# Minibinder mutants against GTP cyclohydrolase III 2

The target is GTP cyclohydrolase III 2.

Target sequence: MAAVQIDDYGPWTTEPAPRRETDLQALQARLFADVADFLGGRDGYAFAGRFDNMVGAATGIAPAAFERLQERIRNRYPVTVSVGIGTARTPADALDAAGTALRDAGSAQDENRQEALSHRSPPGFAGTPGAVTIAHFDVVDATGTYTDTVSPVRAGTEIQGAVTTLAEYLYDTHDAVTQFVGGDNAIAVCPEIDAGIVDDATAHVREAAGVDFQVGVGHGDTPHDAGADAKHALETCRATGARVHGPWTTADD

Starting binder: MVKIKITEEEYERVASEEFVEELKKMIGGEARRVKMPEELKPGESFFLEIRFGEDPDTLTYLKVFRDENGEYFLIYDPEDFSESQIERILSLI

Predicted structure:
């Protein structure tokens, strides 16, 4: 997992004078587009996160390759980024390692931390990460009855609340990292999971937030391949009416 | 990225206090310096933050860089500027 953080962002937003909020939004969106292009071109996956702290699934990407991302950003924008890279057995542990790598390099508010690039692995983790597992969550009936019965703003707020509930559950109970990816969708980077785990997660969110998900689970050697497999699994859910489809679902009885 | 070498005299024009006001008048828009040091040392840079009056929807950044050899450059992404926009900026230096 990779954590990408804007260096010294606070002063940039106010000096020499406070910037328009929409100019900040535009810069952050353009930075995310460059991060997404970098990761996507290397079969990774990017999440906007809080935009000043972005997250990526970077399986198979050498840590040194992120120097090219840093170079692109430093030449295009009046900000730079620091990168922490973590490798671990689970996505949650990998993200924690990435965050630790950044913190060890210095605070985001420290004017002396600029363009850090640090990598952490837990002691004793000697392997390249195995196959990637992605669960793609899609809200059931989000564009039909749901949007016809409540305002678009209320619907969006309820879906975001459901994704937050999902993310907390999967992180706390299954060491997964879950992010909202826009519209009515969320993506989780997971350790190996089964249909029972997915059913428990969707049932928890339904009970806590009143939102139903269909879920496609995919595997692959890269985040790109796993994400594509998860989308195909989700298409199978739509075609068959199943709530969950994954690599464990076979035609065998 | 485009990298245009400029002379020290051209740099002194870009760095002058009057330049930003002249740029604003020429483009009918907004401009300011971002992260400009008191003295631009080798390896350092600052940015011109620019909004052209004819394209008020876009805020763009032009990098002013001094390399390790002490030479000066303008650096920009060609997706962020038209050729005519760059030519107008260059006409002021």
């Amino acid at each position: 997992m990779a954590a990408v953080q804007i260096d010294d962002y606070g002063p940039w937003t106010t000096e020499p004078a406070p910037r328009r909020e929409t100019d900040l939004q535009a810069l952050q969106a353009r930075l995310f587009a460059d991060v997404a292009d970098f990761l996507g071109g290397r079969d990774g996956y990017a999440f906007a996160g809080r935009f000043d702290n972005m997250v990526g699934a970077a399986t198979g990407i050498a840590p040194a390759a992120f120097e090219r991302l840093q170079e692109r950003i430093r030449n295009r924008y009046p900000v730079t980024v620091s990168v922490g890279i973590g490798t671990a057995r689970t996505p949650a542990d990998a993200l924690d390692a990435a965050g630790t790598a950044l913190r060890d390099a210095g605070s985001a508010q420290d004017e002396n931390r600029q363009e850090a690039l640090s990598h952490r692995s837990p002691p004793g983790f000697a392997g390249t990460p195995g196959a990637v597992t992605i669960a793609h969550f899609d809200v059931v009936d989000a564009t039909g009855t749901y949007t016809d019965t409540v305002s678009p703003v209320r619907a969006g707020t309820e879906i975001q609340g459901a994704v937050t509930t999902l993310a907390e559950y999967l992180y706390d109970t299954h060491d997964a990292v879950t992010q909202f990816v826009g519209g009515d969708n969320a993506i989780a980077v997971c350790p190996e999971i089964d249909a029972g785990i997915v059913d428990d997660a969707t049932a928890h969110v339904r009970e806590a937030a009143g939102v139903d998900f269909q879920v496609g689970v995919g595997h692959g050697d890269t985040p790109h391949d796993a994400g594509a497999d998860a989308k195909h699994a989700l298409e199978t859910c739509r075609a068959t009416g199943a709530r969950v489809h994954g690599p464990w679902t076979t035609a065998d009885d | 990225m485009v990298k245009i070498k400029i002379t020290e005299e051209e740099y002194e024009r870009v760095a002058s206090e009057e330049f930003v006001e002249e740029l604003k008048k020429m483009i009918g828009g907004e401009a300011r310096r971002v992260k400009m040091p008191e003295e631009l040392k080798p390896g350092e840079s600052f940015f011109l933050e620019i909004r052209f009056g004819e394209d008020p929807d876009t805020l763009t950044y032009l990098k002013v860089f001094r390399d390790e050899n002490g030479e000066y450059f303008l650096i920009y992404d060609p997706e962020d500027f038209s050729e005519s926009q760059i030519e107008r900026i260059l006409s002021l230096i």

All structures and binding outcomes here are computed predictions, not assay results.

## The third and fourth strands and the binder's periphery

The first mutant is E49D. Binder E49, on strand 3, forms a salt bridge with target R19. Predicted binding places E49D below the parent, the best design so far, which stays in place. D49 keeps the bridge and some packing appears elsewhere, but binder K35 loses its hydrogen bond to the target P78 backbone, and binder D77 and E79 lose contacts with target R76. The shorter acid may reach R19 only by shifting the binder.

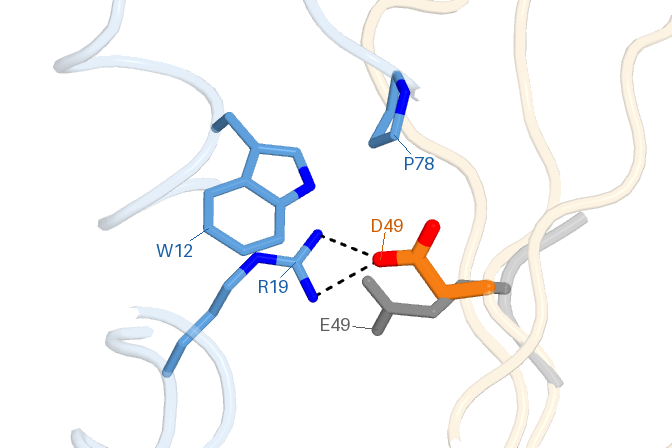
E49D near target W12, R19 and P78, with the old side chain gray, the new one orange and target residues blue. Here and below, any dashes link polar atoms that lie close in one sampled model; a bond that most other predictions lack is treated as absent in the text.

K63F replaces a strand 4 lysine that hydrogen-bonds to target N75 and the R74 backbone, and also rests against N75. The modelled grip loosens sharply, and no reliable bound structure emerges. A phenyl ring cannot supply those hydrogen bonds and may be too bulky here.

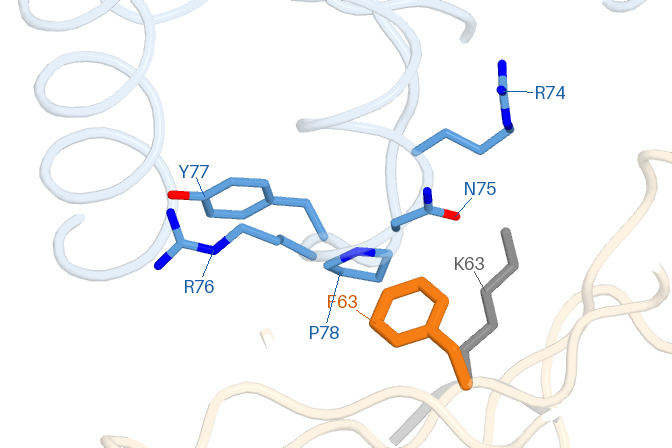
K63F beside target R74, N75 and R76.

R33H+K41L changes a strand 2 residue and a loop residue, neither in steady contact with the target. The predicted stability of the complex is about unchanged, and the parent stays. The new side chains make no lasting contact either, which probably explains the indifference.

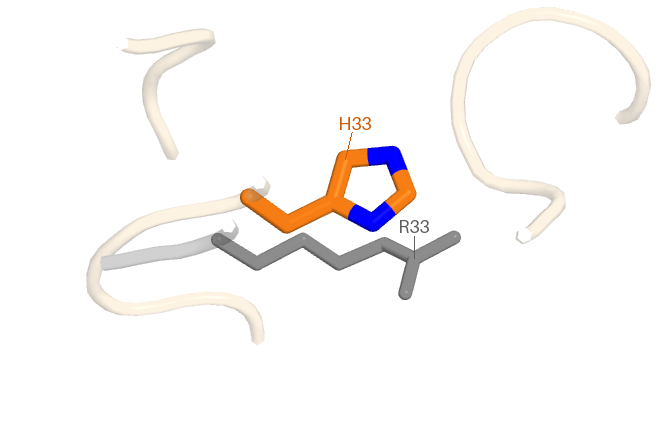
R33H, with no target residue close enough to be drawn.

K63N returns to the lysine that bonds to target R74 and N75. The replacement strengthens predicted binding, and this mutant becomes the parent. N63 makes a single hydrogen bond, to the target N75 backbone. A compact, neutral amide may satisfy that backbone without bringing a positive charge near the target's arginines.

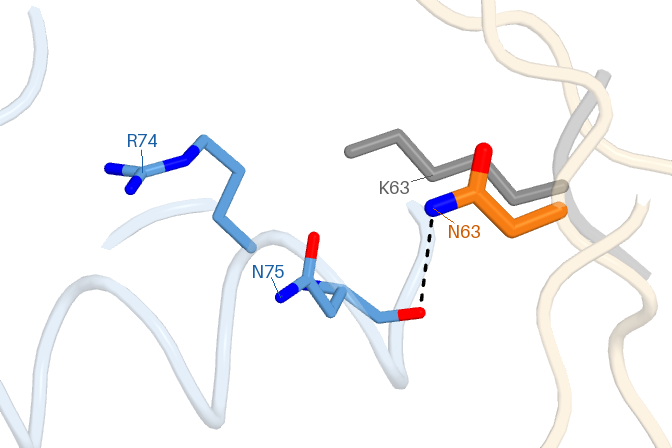
K63N beside target R74 and N75.

E49Y+N63F alters both the salt bridge to target R19 and the new bond to target N75. The calculation places it far below the parent, with no dependable binding arrangement. Both polar contacts are presumably lost. Phenylalanine at 63 was already damaging alone, so the effect of Y49 cannot be separated.

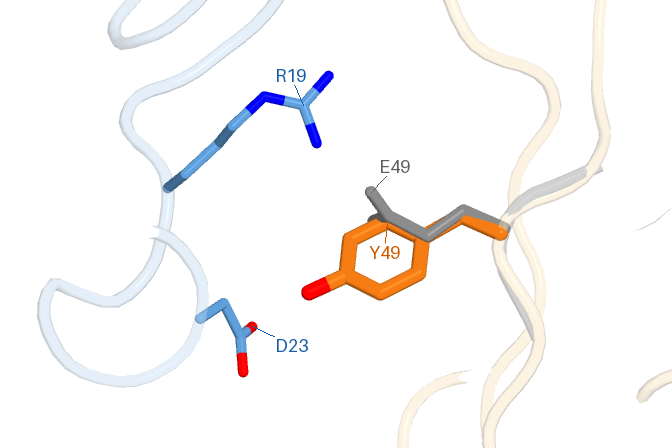
E49Y near target R19 and D23, with the mutant laid onto the parent's pose.

## The loops and the strands facing target Y77 and P78

L59V+P78E changes two binder loop residues. L59 lies against target D23 and hydrogen-bonds through its backbone to target R30, while the binder's own P78 has no steady contact. The predicted grip neither tightens nor loosens appreciably, and the parent stays. V59 keeps the backbone bond but leaves D23, and E78 finds no partner. Binder I75 gains contact with target N75, while binder E30 loses its bridge to target R20. These small changes may cancel.

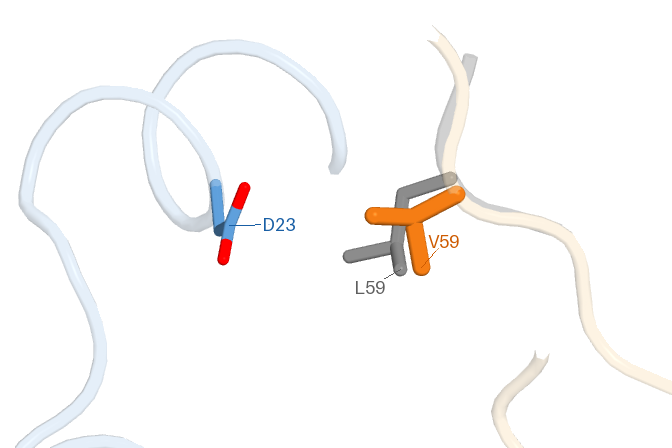
L59V beside target D23.

F47V+R51K changes two strand 3 residues. F47 sits against target Y77 and P78, and R51 bridges to target D23 while lying near the like-charged R20. The pair strongly destabilizes the modelled complex, leaving its geometry uncertain. Valine offers less packing surface and lysine fewer hydrogen-bonding options, so either could be responsible.

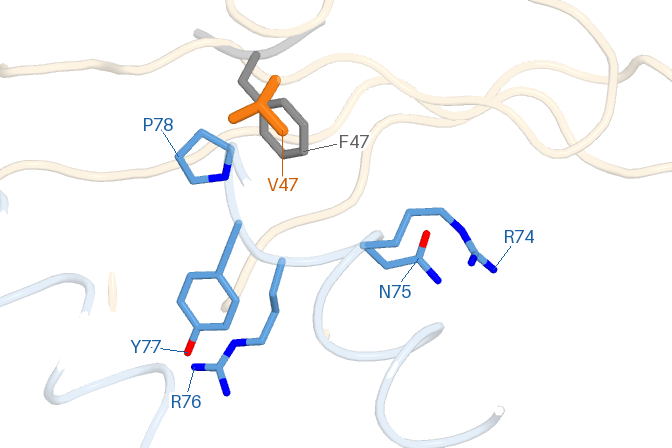
F47V facing target R76, Y77 and P78.

Y61E replaces a strand 4 tyrosine that rests on target P78. It greatly weakens predicted binding, and no trustworthy complex is found. Proline pairs well with an aromatic face, and a carboxylate in its place probably loses that packing while paying to shed water.

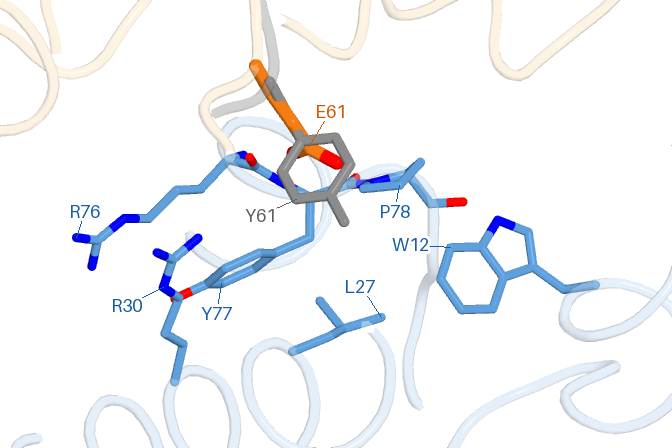
Y61E near target W12, L27, Y77 and P78, with the mutant laid onto the parent's pose.

F47L+E79R changes the ring against target Y77 and P78 and a loop glutamate that bridges to target R76. Its predicted binding falls far below the parent's, without a well-defined docking position. Leucine may fit the patch poorly, and arginine would repel R76, but this mutant cannot distinguish the two causes.

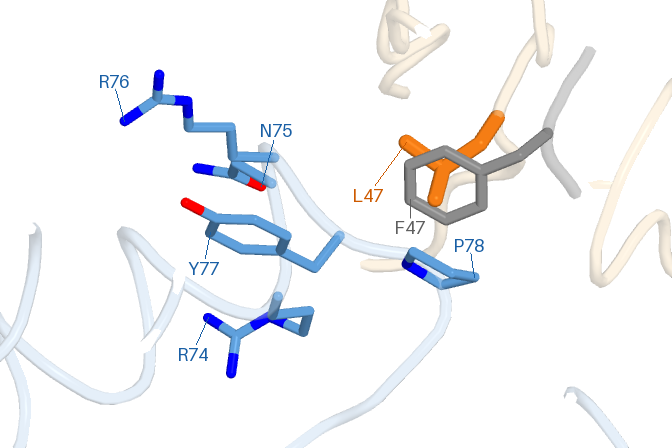
F47L facing target R76, Y77 and P78.

K35W replaces a loop lysine that lies against target P78. The computed grip loosens, so the parent stays. W35 touches target P11, W12 and P78 and hydrogen-bonds to the P78 backbone. Binder R32 and F47 also gain contacts, while binder E79 loses its bridge to target R76. That loss may contribute, but the contacts do not clearly explain the decline.

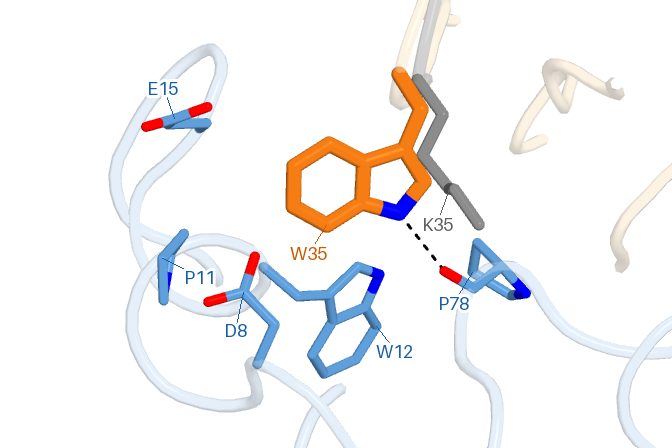
K35W near target P11, W12 and P78.

Y61W enlarges the ring that rests on target P78. The complex is predicted to be about as stable as before, and the tyrosine is retained. W61 keeps P78 and also reaches target L27 and Y77. Alongside Y61E, this suggests that the site needs an aromatic or nonpolar surface but gains little from a larger one.

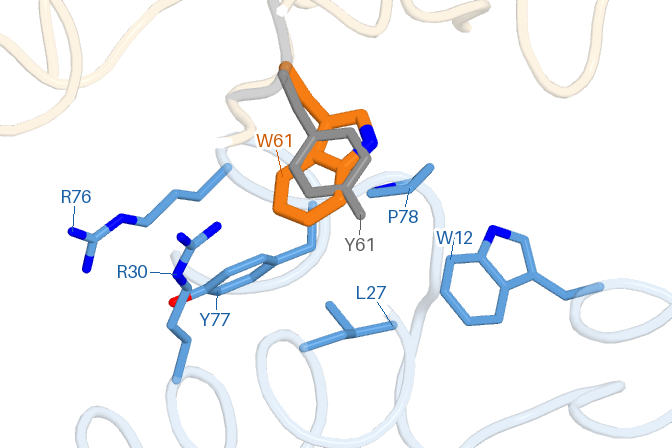
Y61W near target L27, Y77 and P78.

F47W+N63S enlarges the ring against target Y77 and P78 and shortens the residue bonded to target N75. Predicted binding weakens greatly, and the binder has no convincing placement. Tryptophan may crowd the patch, or serine may fall short of N75. Neither is tested alone.

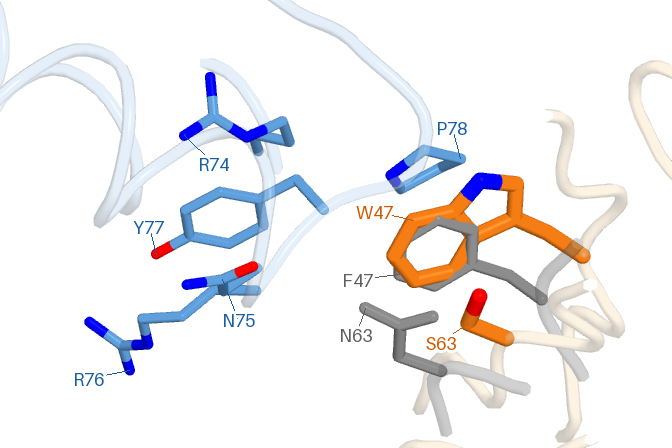
F47W+N63S beside target R74, N75, Y77 and P78.

## The acidic loop and the second and third strands

R13K+D77A changes a helix 1 arginine with no steady target contact and a loop aspartate that bridges to target R72 and R76 and packs against R76. The prediction places this mutant above the parent, and both replacements carry forward. K13 makes no steady contact, A77 still touches R76, and binder E79 switches its bridge from R76 to R72. Removing one acid may ease repulsion among binder D77, E79 and D80. D77A is the likelier contributor given its location, though it is not isolated.

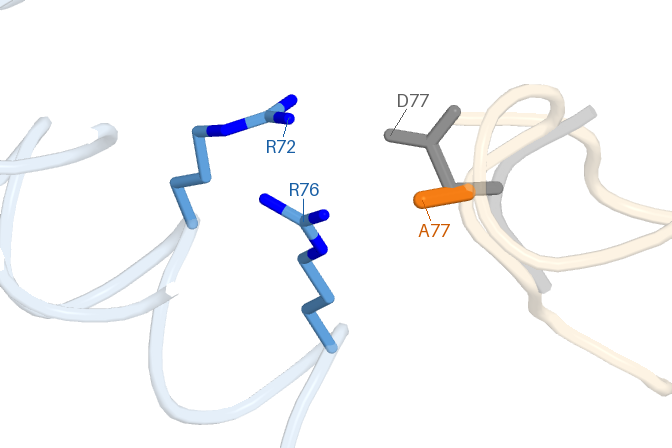
D77A beside target R72 and R76.

V34I+E49D changes a strand 2 valine touching target W12 and P78, along with the glutamate bridged to target R19. The modelled grip loosens sharply, and the parent stays. D49 keeps the bridge and I34 touches W12, but binder positions 34 and 35 both lose target P78, despite new contacts from binder R32 and F47. The drop exceeds that of E49D alone, hinting that isoleucine adds to the cost, although the parents differ.

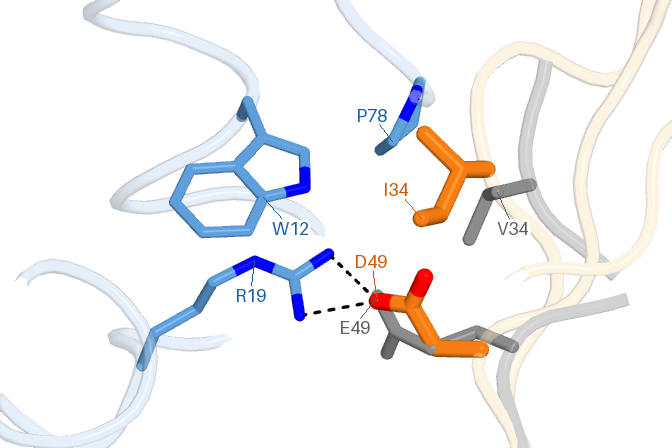
V34I+E49D near target W12, R19 and P78.

## What the target wants from a binder

The best design carries R13K+K63N+D77A. Its predicted binding is far better than the starting binder's, and its interface is modelled with confidence.

Final binder: MVKIKITEEEYEKVASEEFVEELKKMIGGEARRVKMPEELKPGESFFLEIRFGEDPDTLTYLNVFRDENGEYFLIYAPEDFSESQIERILSLI

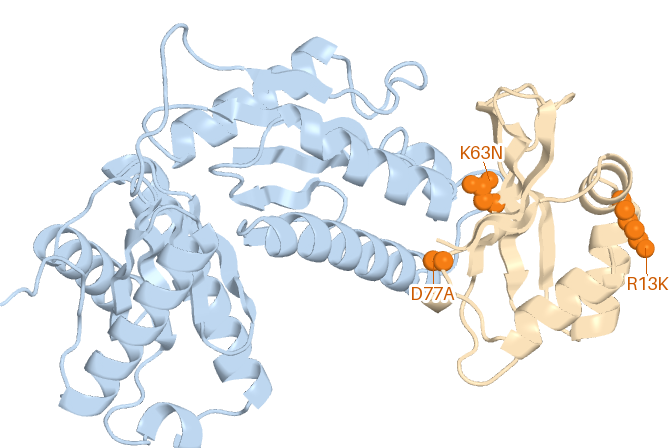
The final complex, with the target pale blue, the binder pale orange and side chains that differ from the start as orange spheres.

The predictions favor close packing around target W12, Y77 and P78 by binder V34, K35, F47 and Y61. Position 61 accepts tyrosine or tryptophan. Phenylalanine is the cautious choice at 47, since every mutant changing it fares much worse, though each has a second replacement. Position 63 favors a small amide that bonds to the target N75 backbone.

Around this core, the modelled complex pairs opposite charges: binder E49 with target R19, E30 with R20, R51 with D23, E79 with R72 and D80 with R76. Glutamate does better than aspartate at 49, while 77 can be a small, neutral residue.

The predictions argue against phenylalanine at 63, glutamate at 61 and tryptophan at 35, and less directly against isoleucine at 34 and arginine at 79. Extra contacts alone do not make a design better here, and keeping the fit around target P78 and its neighboring polar groups appears to matter more.